The target was competence protein ComEA, from Pseudomonadaceae.

Target sequence: MTRHFFHIVALTFLFCFSLATHAEPPNTATTAPVASEHAGMIDLNSADADTLARELSGIGASKAQAIVDYRDAHGPFVSVDELLEVQGIGSSILERNEKRLTVKP

Starting nanobody, the first running best: QVQLQESGGGLVQAGGSLRLSCAASGITISDNSLAWYRQTPGKQRERIAIIFPSGKAYYVDSVKGRFTISRDDAKNTMYLQMNSLIPEDTAVYYCNLRDLSSPERPTFWGRGTQVTVSS

Everything that follows was worked out in silico: the structures are modelled, the rankings come from a model's scoring of the interface, and no binding was measured. Residues are numbered sequentially along each chain.

The first mutant carried three swaps: S to H at position 33, K to R at position 56 and P to I at position 103. It ranked worse than the starting design, which stayed the running best. In that design the binder's S33, in CDR1, hydrogen-bonded to the target's E85, while K56 in CDR2 and P103 in CDR3 made only slight contact, with D81 and with Q87 and G88. The model could not place the mutant reliably, so its new contacts are unknown. Histidine is much larger than serine, and may have fitted poorly beside E85.

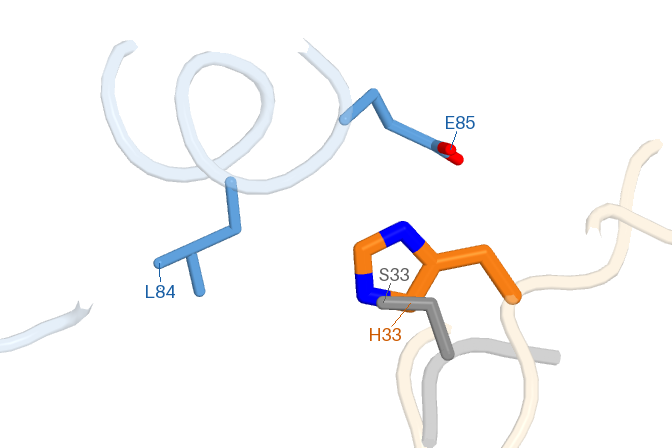
S to H at position 33, near target residues L84 and E85, with the old side chain in gray, the new one in orange and the target in blue. Only one of the repeated predictions is pictured each time, with dashes for its possible hydrogen bonds; some don't hold up in repeat predictions, and the text doesn't count them.

Next came F to K at position 52, Y to N at position 58 and L to Y at position 100. Predicted affinity fell a long way, and the starting design was kept. There, F52 in CDR2 lay against the target's D81, E82 and E85, and Y58, also in CDR2, rested on S79 and hydrogen-bonded to D81. L100, in CDR3, covered L84. Lysine could in principle have paired with those acids, but no dependable pose showed that it did. The likeliest cost was the loss of two aromatic rings from CDR2, though the three swaps cannot be separated.

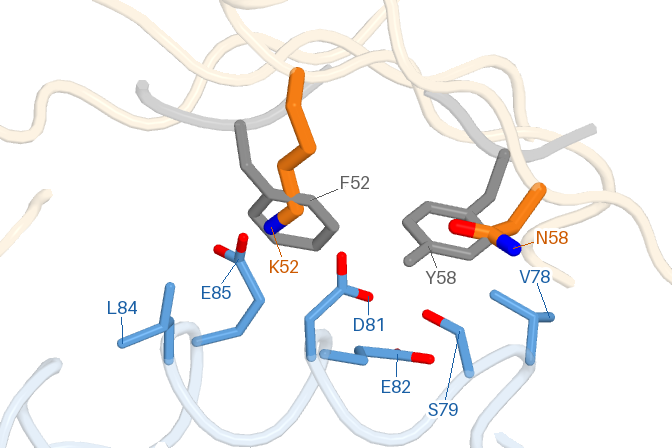
F to K at position 52 and Y to N at position 58, with target residues V78, S79, D81, E82, L84 and E85.

The third mutant combined S to E at position 33, F to I at position 52 and Y to F at position 58. It was predicted to be damaging, and the running best did not change. S33 had been hydrogen-bonded to E85, F52 had sat on the acidic helix face, and Y58 had reached D81 through a hydrogen bond. Phenylalanine keeps tyrosine's ring but has no hydroxyl, so it could not have kept that bond. Glutamate at position 33 would also have faced the like charge of E85. How much each swap contributed is unknown.

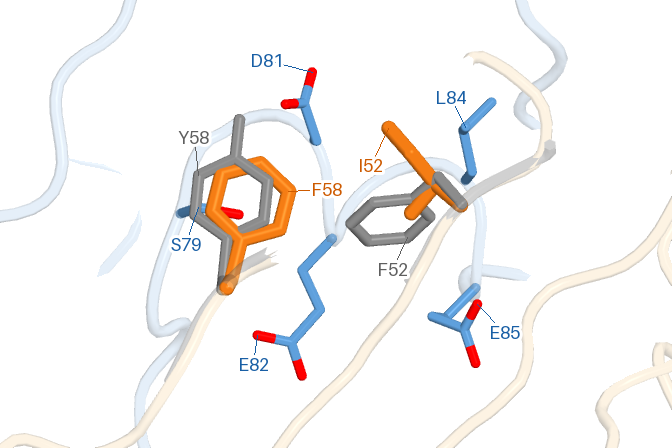
Y to F at position 58 and F to I at position 52, laid onto the earlier design's pose, with target residues S79, D81, E82, L84 and E85.

F to W at position 52, E to K at position 104 and R to E at position 105 were then tried together. The mutant ranked worse, leaving the starting design in front. Position 52 stayed aromatic, and E104 in CDR3 had only grazed the target's Q87. R105, also in CDR3, had more to lose: its side chain hydrogen-bonded to the backbone of L84 and I89 and lay over E85 and Q87. Glutamate there reverses the charge beside E85, a plausible source of repulsion.

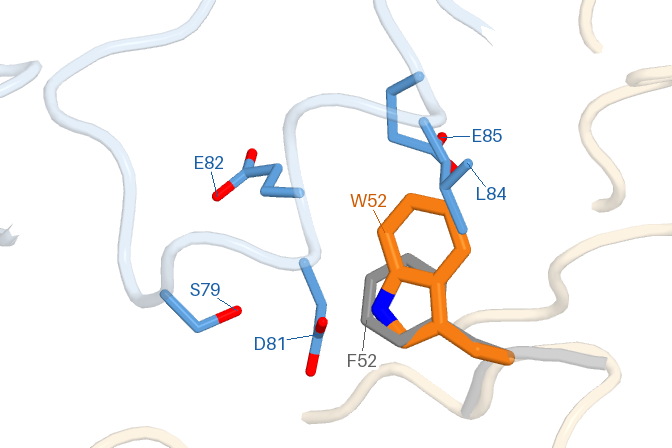
F to W at position 52, laid onto the earlier design's pose, with target residues S79, D81, E82, L84 and E85.

A pair followed: D to I at position 31 and E to W at position 104. Predicted affinity fell, so neither swap was carried forward. D31, in CDR1, had no lasting contact with the target, and E104 had only a marginal one with Q87. Little was there to be lost, and the mutant's own pose was too uncertain to show what tryptophan did. The contacts do not explain this result.

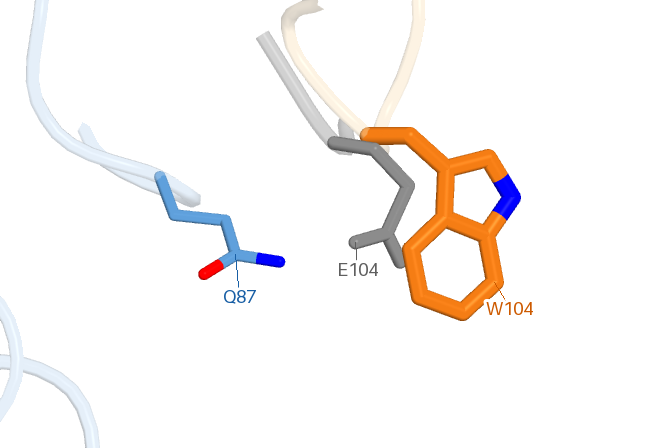
E to W at position 104, laid onto the earlier design's pose, with target residue Q87.

E to W at position 104 returned, this time with T to A at position 107. This mutant also ranked worse, and the starting design remained the running best. T107, near the end of CDR3, had not touched the target steadily, and E104 had met Q87 only lightly. Once more the model offered no trustworthy placement, and nothing in the earlier contacts accounts for the drop.

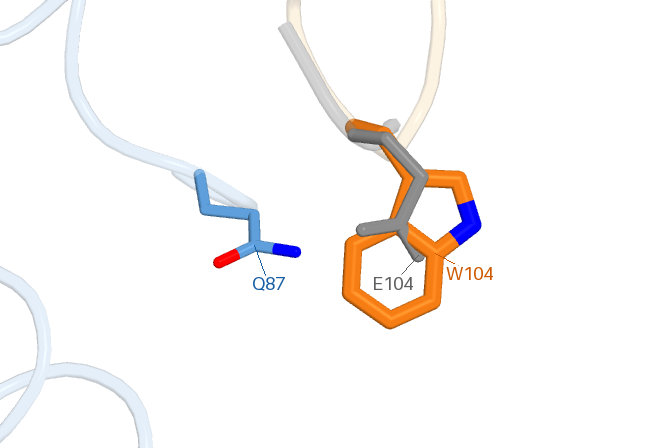
E to W at position 104, laid onto the earlier design's pose, with target residue Q87.

The seventh mutant brought S to N at position 33, L to N at position 100 and R to I at position 105. It was predicted to be damaging and was set aside. In the running best, S33 bonded to E85, L100 covered the target's L84, and R105 held the backbone of L84 and I89. Isoleucine has no polar group in its side chain, so it could not have replaced R105's hydrogen bonds. Asparagine at position 100 also put a polar group where a greasy one had met leucine, and the blame may well be shared.

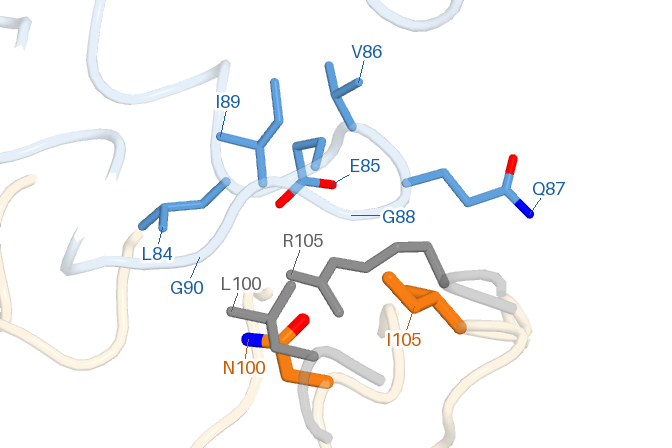
R to I at position 105 and L to N at position 100, laid onto the earlier design's pose, with target residues L84, E85, V86, Q87, G88, I89 and G90.

I to V at position 50 and R to S at position 105 came next. Predicted affinity fell again, and the starting design held its place. I50, in CDR2, had packed against the target's E85, and valine is a modest trim of the same kind of side chain. Serine is a far more drastic cut: it can still hydrogen-bond, but it is much shorter than arginine and uncharged. That probably cost the reach to L84 and I89, although the pair was never split.

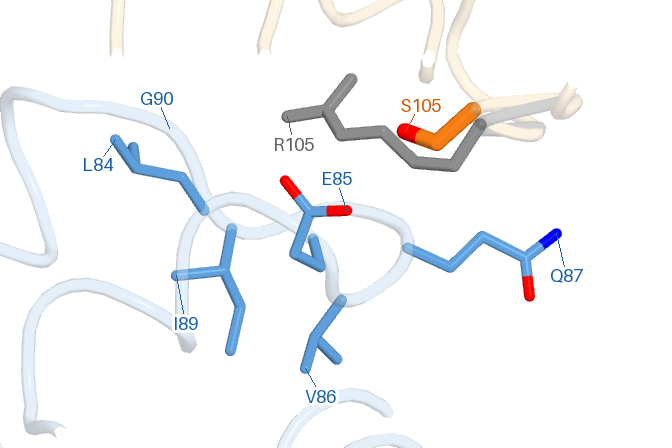
R to S at position 105, laid onto the earlier design's pose, with target residues L84, E85, V86, Q87, I89 and G90.

The ninth mutant had F to R at position 52, Y to R at position 58 and R to K at position 105. It ranked far worse, so the running best was unchanged. On paper, two new arginines near D81, E82 and E85 look attractive, and lysine preserved the positive charge at position 105. Charge alone evidently did not rescue the mutant. Both CDR2 aromatics had gone at once, as in the second mutant, and that shared loss may be why both fell so far.

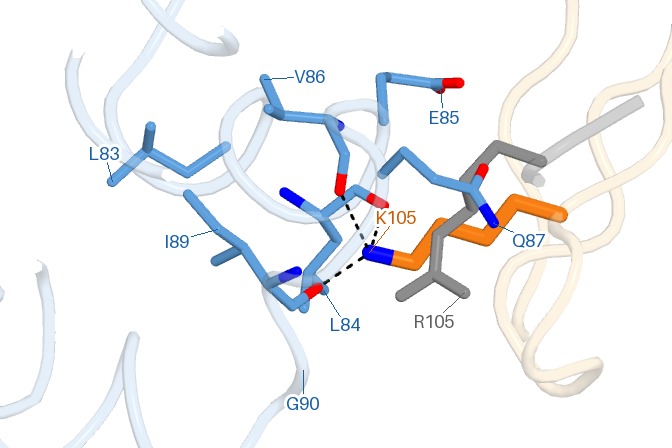
R to K at position 105, with target residues L83, L84, E85, V86, Q87, I89 and G90.

Y to D at position 58, E to V at position 104 and R to H at position 105 were grouped next. The mutant was predicted to be damaging, and the starting design went forward again. Y58 had rested on S79 and bonded to D81, E104 had skimmed Q87, and R105 had spanned L84 to I89. Aspartate at position 58 would have set one acid against another at D81, a likely penalty. Histidine is also shorter than arginine, so position 105 may have added to the loss.

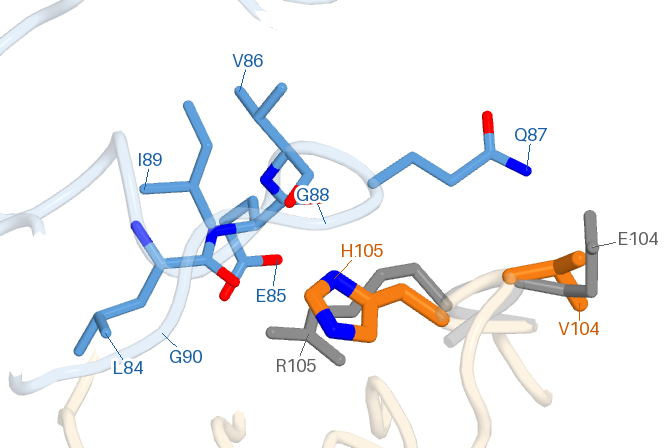
R to H at position 105 and E to V at position 104, laid onto the earlier design's pose, with target residues L84, E85, V86, Q87, G88, I89 and G90.

Then S to G at position 33, Y to F at position 58 and P to D at position 103 were made together. This mutant ranked worse, with no change to the running best. Glycine has no side chain to bond to E85, and phenylalanine has no hydroxyl to offer D81, so two polar links probably went at once. P103 had made only light contact with Q87 and G88, and the effect of aspartate there could not be read.

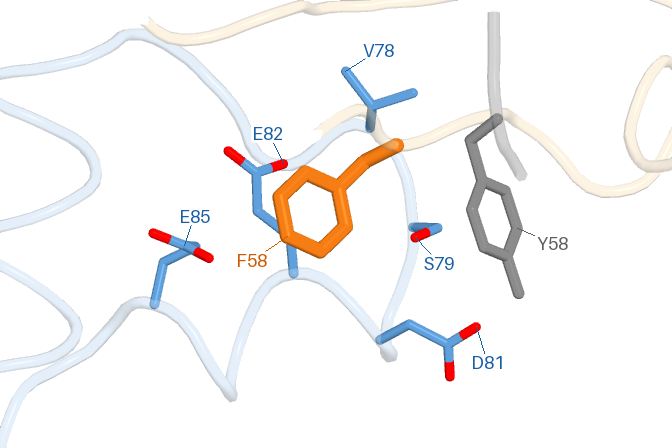
Y to F at position 58, with target residues V78, S79, D81, E82 and E85.

The next three swaps all fell in CDR2: I to L at position 50, K to S at position 56 and Y to Q at position 58. Predicted affinity fell, and the starting design was retained. I50 had packed on E85, K56 had brushed D81, and Y58 had both covered S79 and bonded to D81. Glutamine can hydrogen-bond but has no ring, so it may have given up the packing half of tyrosine's role. Leucine is so close to isoleucine that its part is hard to judge.

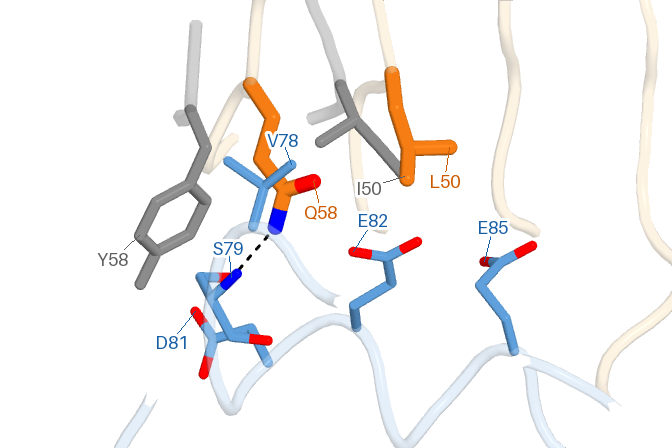
Y to Q at position 58 and I to L at position 50, with target residues V78, S79, D81, E82 and E85.

S to R at position 33 and F to M at position 52 followed. The mutant ranked worse and was not adopted. Arginine carries the charge that should suit E85, yet it is far bulkier than the serine that had been bonded there, and size may have outweighed charge. Methionine kept position 52 greasy but not aromatic. With both changed and no firm pose, neither can be singled out.

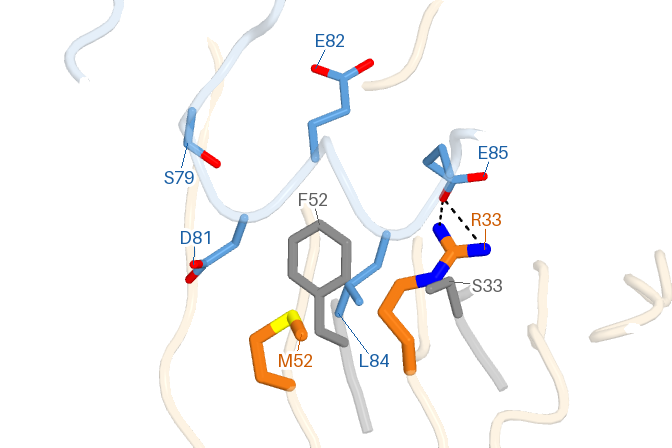
F to M at position 52 and S to R at position 33, with target residues S79, D81, E82, L84 and E85.

The fourteenth mutant joined D to I at position 31, S to N at position 54 and E to W at position 104. It ranked far better and became the running best, so I31, N54 and W104 were all carried forward. W104 now packed on the target's Q87, which E104 had only grazed. Away from the swaps, framework residue Y37 packed on and hydrogen-bonded to H74, and R47 gained a backbone-to-backbone hydrogen bond with H74. The first and last swaps had ranked worse without N54, yet N54, in CDR2, touched nothing steadily, so its contacts do not explain the reversal.

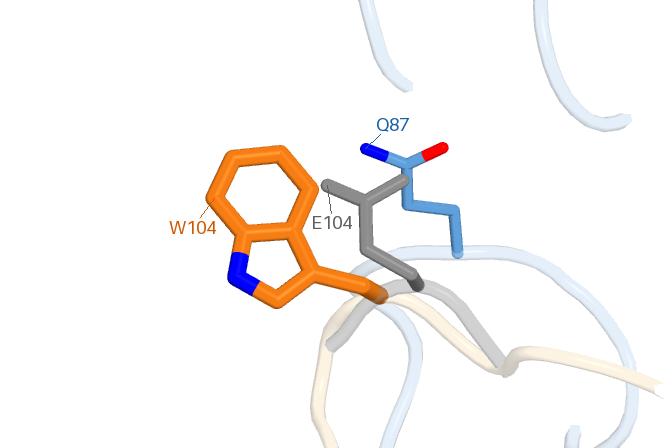
E to W at position 104, with target residue Q87.

On that new background, F to M at position 52 and P to Y at position 103 were tried. The pair was predicted to be tolerated, with predicted affinity about level, and the running best stayed as it was. M52 packed on D81 and L84 just as F52 had. Y103 kept the backbone hydrogen bond to G88 and added packing on Q87 and G88. Meanwhile, R47's side chain gained a hydrogen bond to the backbone of H74 but lost one to G75, along with its packing on V78. These gains and losses may roughly have cancelled.

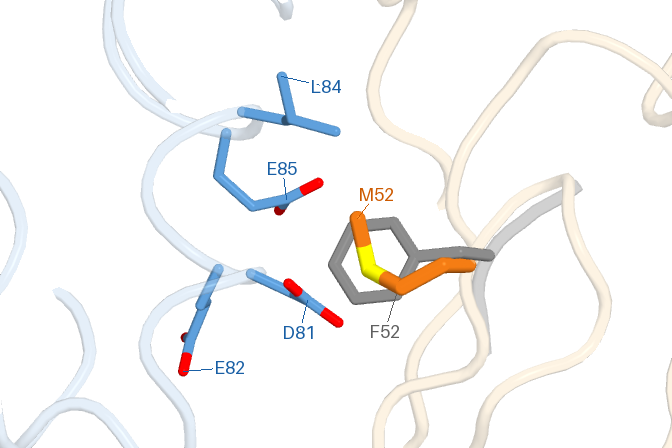
F to M at position 52, with target residues D81, E82, L84 and E85.

W to R at position 104 and T to A at position 107 came next. The mutant ranked better and became the running best, carrying R104 and A107 forward. The contacts do not say why: R104 touched Q87 more lightly than W104 had, and position 107 met nothing on the target before or after. The swaps were not separated, so the gain belongs to the pair.

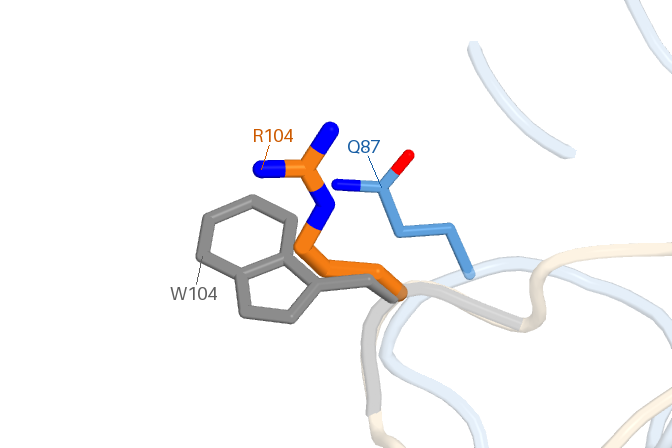
W to R at position 104, with target residue Q87.

Last, S to P at position 33 was combined with R to N at position 104. Predicted affinity fell a long way, and the running best stood. S33 had still been hydrogen-bonded to E85, and proline's side chain has no polar group with which to replace that bond. R104 had made only faint contact with Q87, so the loss at position 33 looks the likelier cause, though the pair was not split.

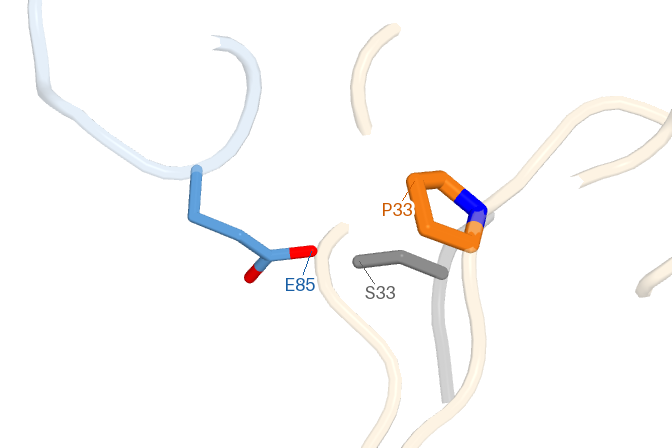
S to P at position 33, with target residue E85.

The overall best was therefore the mutant with I31, N54, R104 and A107, predicted to rank far better than the starting design.

Final design: QVQLQESGGGLVQAGGSLRLSCAASGITISINSLAWYRQTPGKQRERIAIIFPNGKAYYVDSVKGRFTISRDDAKNTMYLQMNSLIPEDTAVYYCNLRDLSSPRRPAFWGRGTQVTVSS

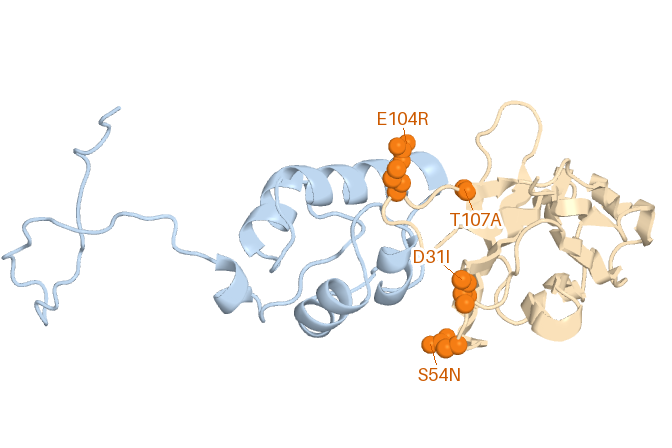
The whole final complex, with the target in pale blue, the binder in pale orange and the side chains that differ from the start as orange spheres.

What the predictions favored was a binder that covers the target's acidic helix, D81 to E85, and the loops on either side. At position 33 they favored a small polar side chain beside E85: H, E, N, G, R and P all appeared in mutants that ranked worse. At position 58 they favored tyrosine, which combines a ring over S79 with a hydrogen bond to D81; N, F, R, D and Q all came in losing groups. Position 52 suited a large greasy side chain, with methionine tolerated once, while lysine and arginine appeared only in mutants that fell far. Arginine at position 105 was the safest choice, since E, I, S, K and H all came in losing groups.

Isoleucine at position 50 and leucine at position 100 are also best left alone, on thinner evidence. Position 104 was freer, but its results depended on the swaps around it. R47 and R98, in salt bridges with E82 and E85, and Y37, against H74, were never changed; the model gives them good contacts, but their importance was not tested. The main thing to avoid was adding positive charge to CDR2 at the expense of its aromatic rings, however inviting the acids looked. Because every mutant combined swaps, these remain leanings rather than rules.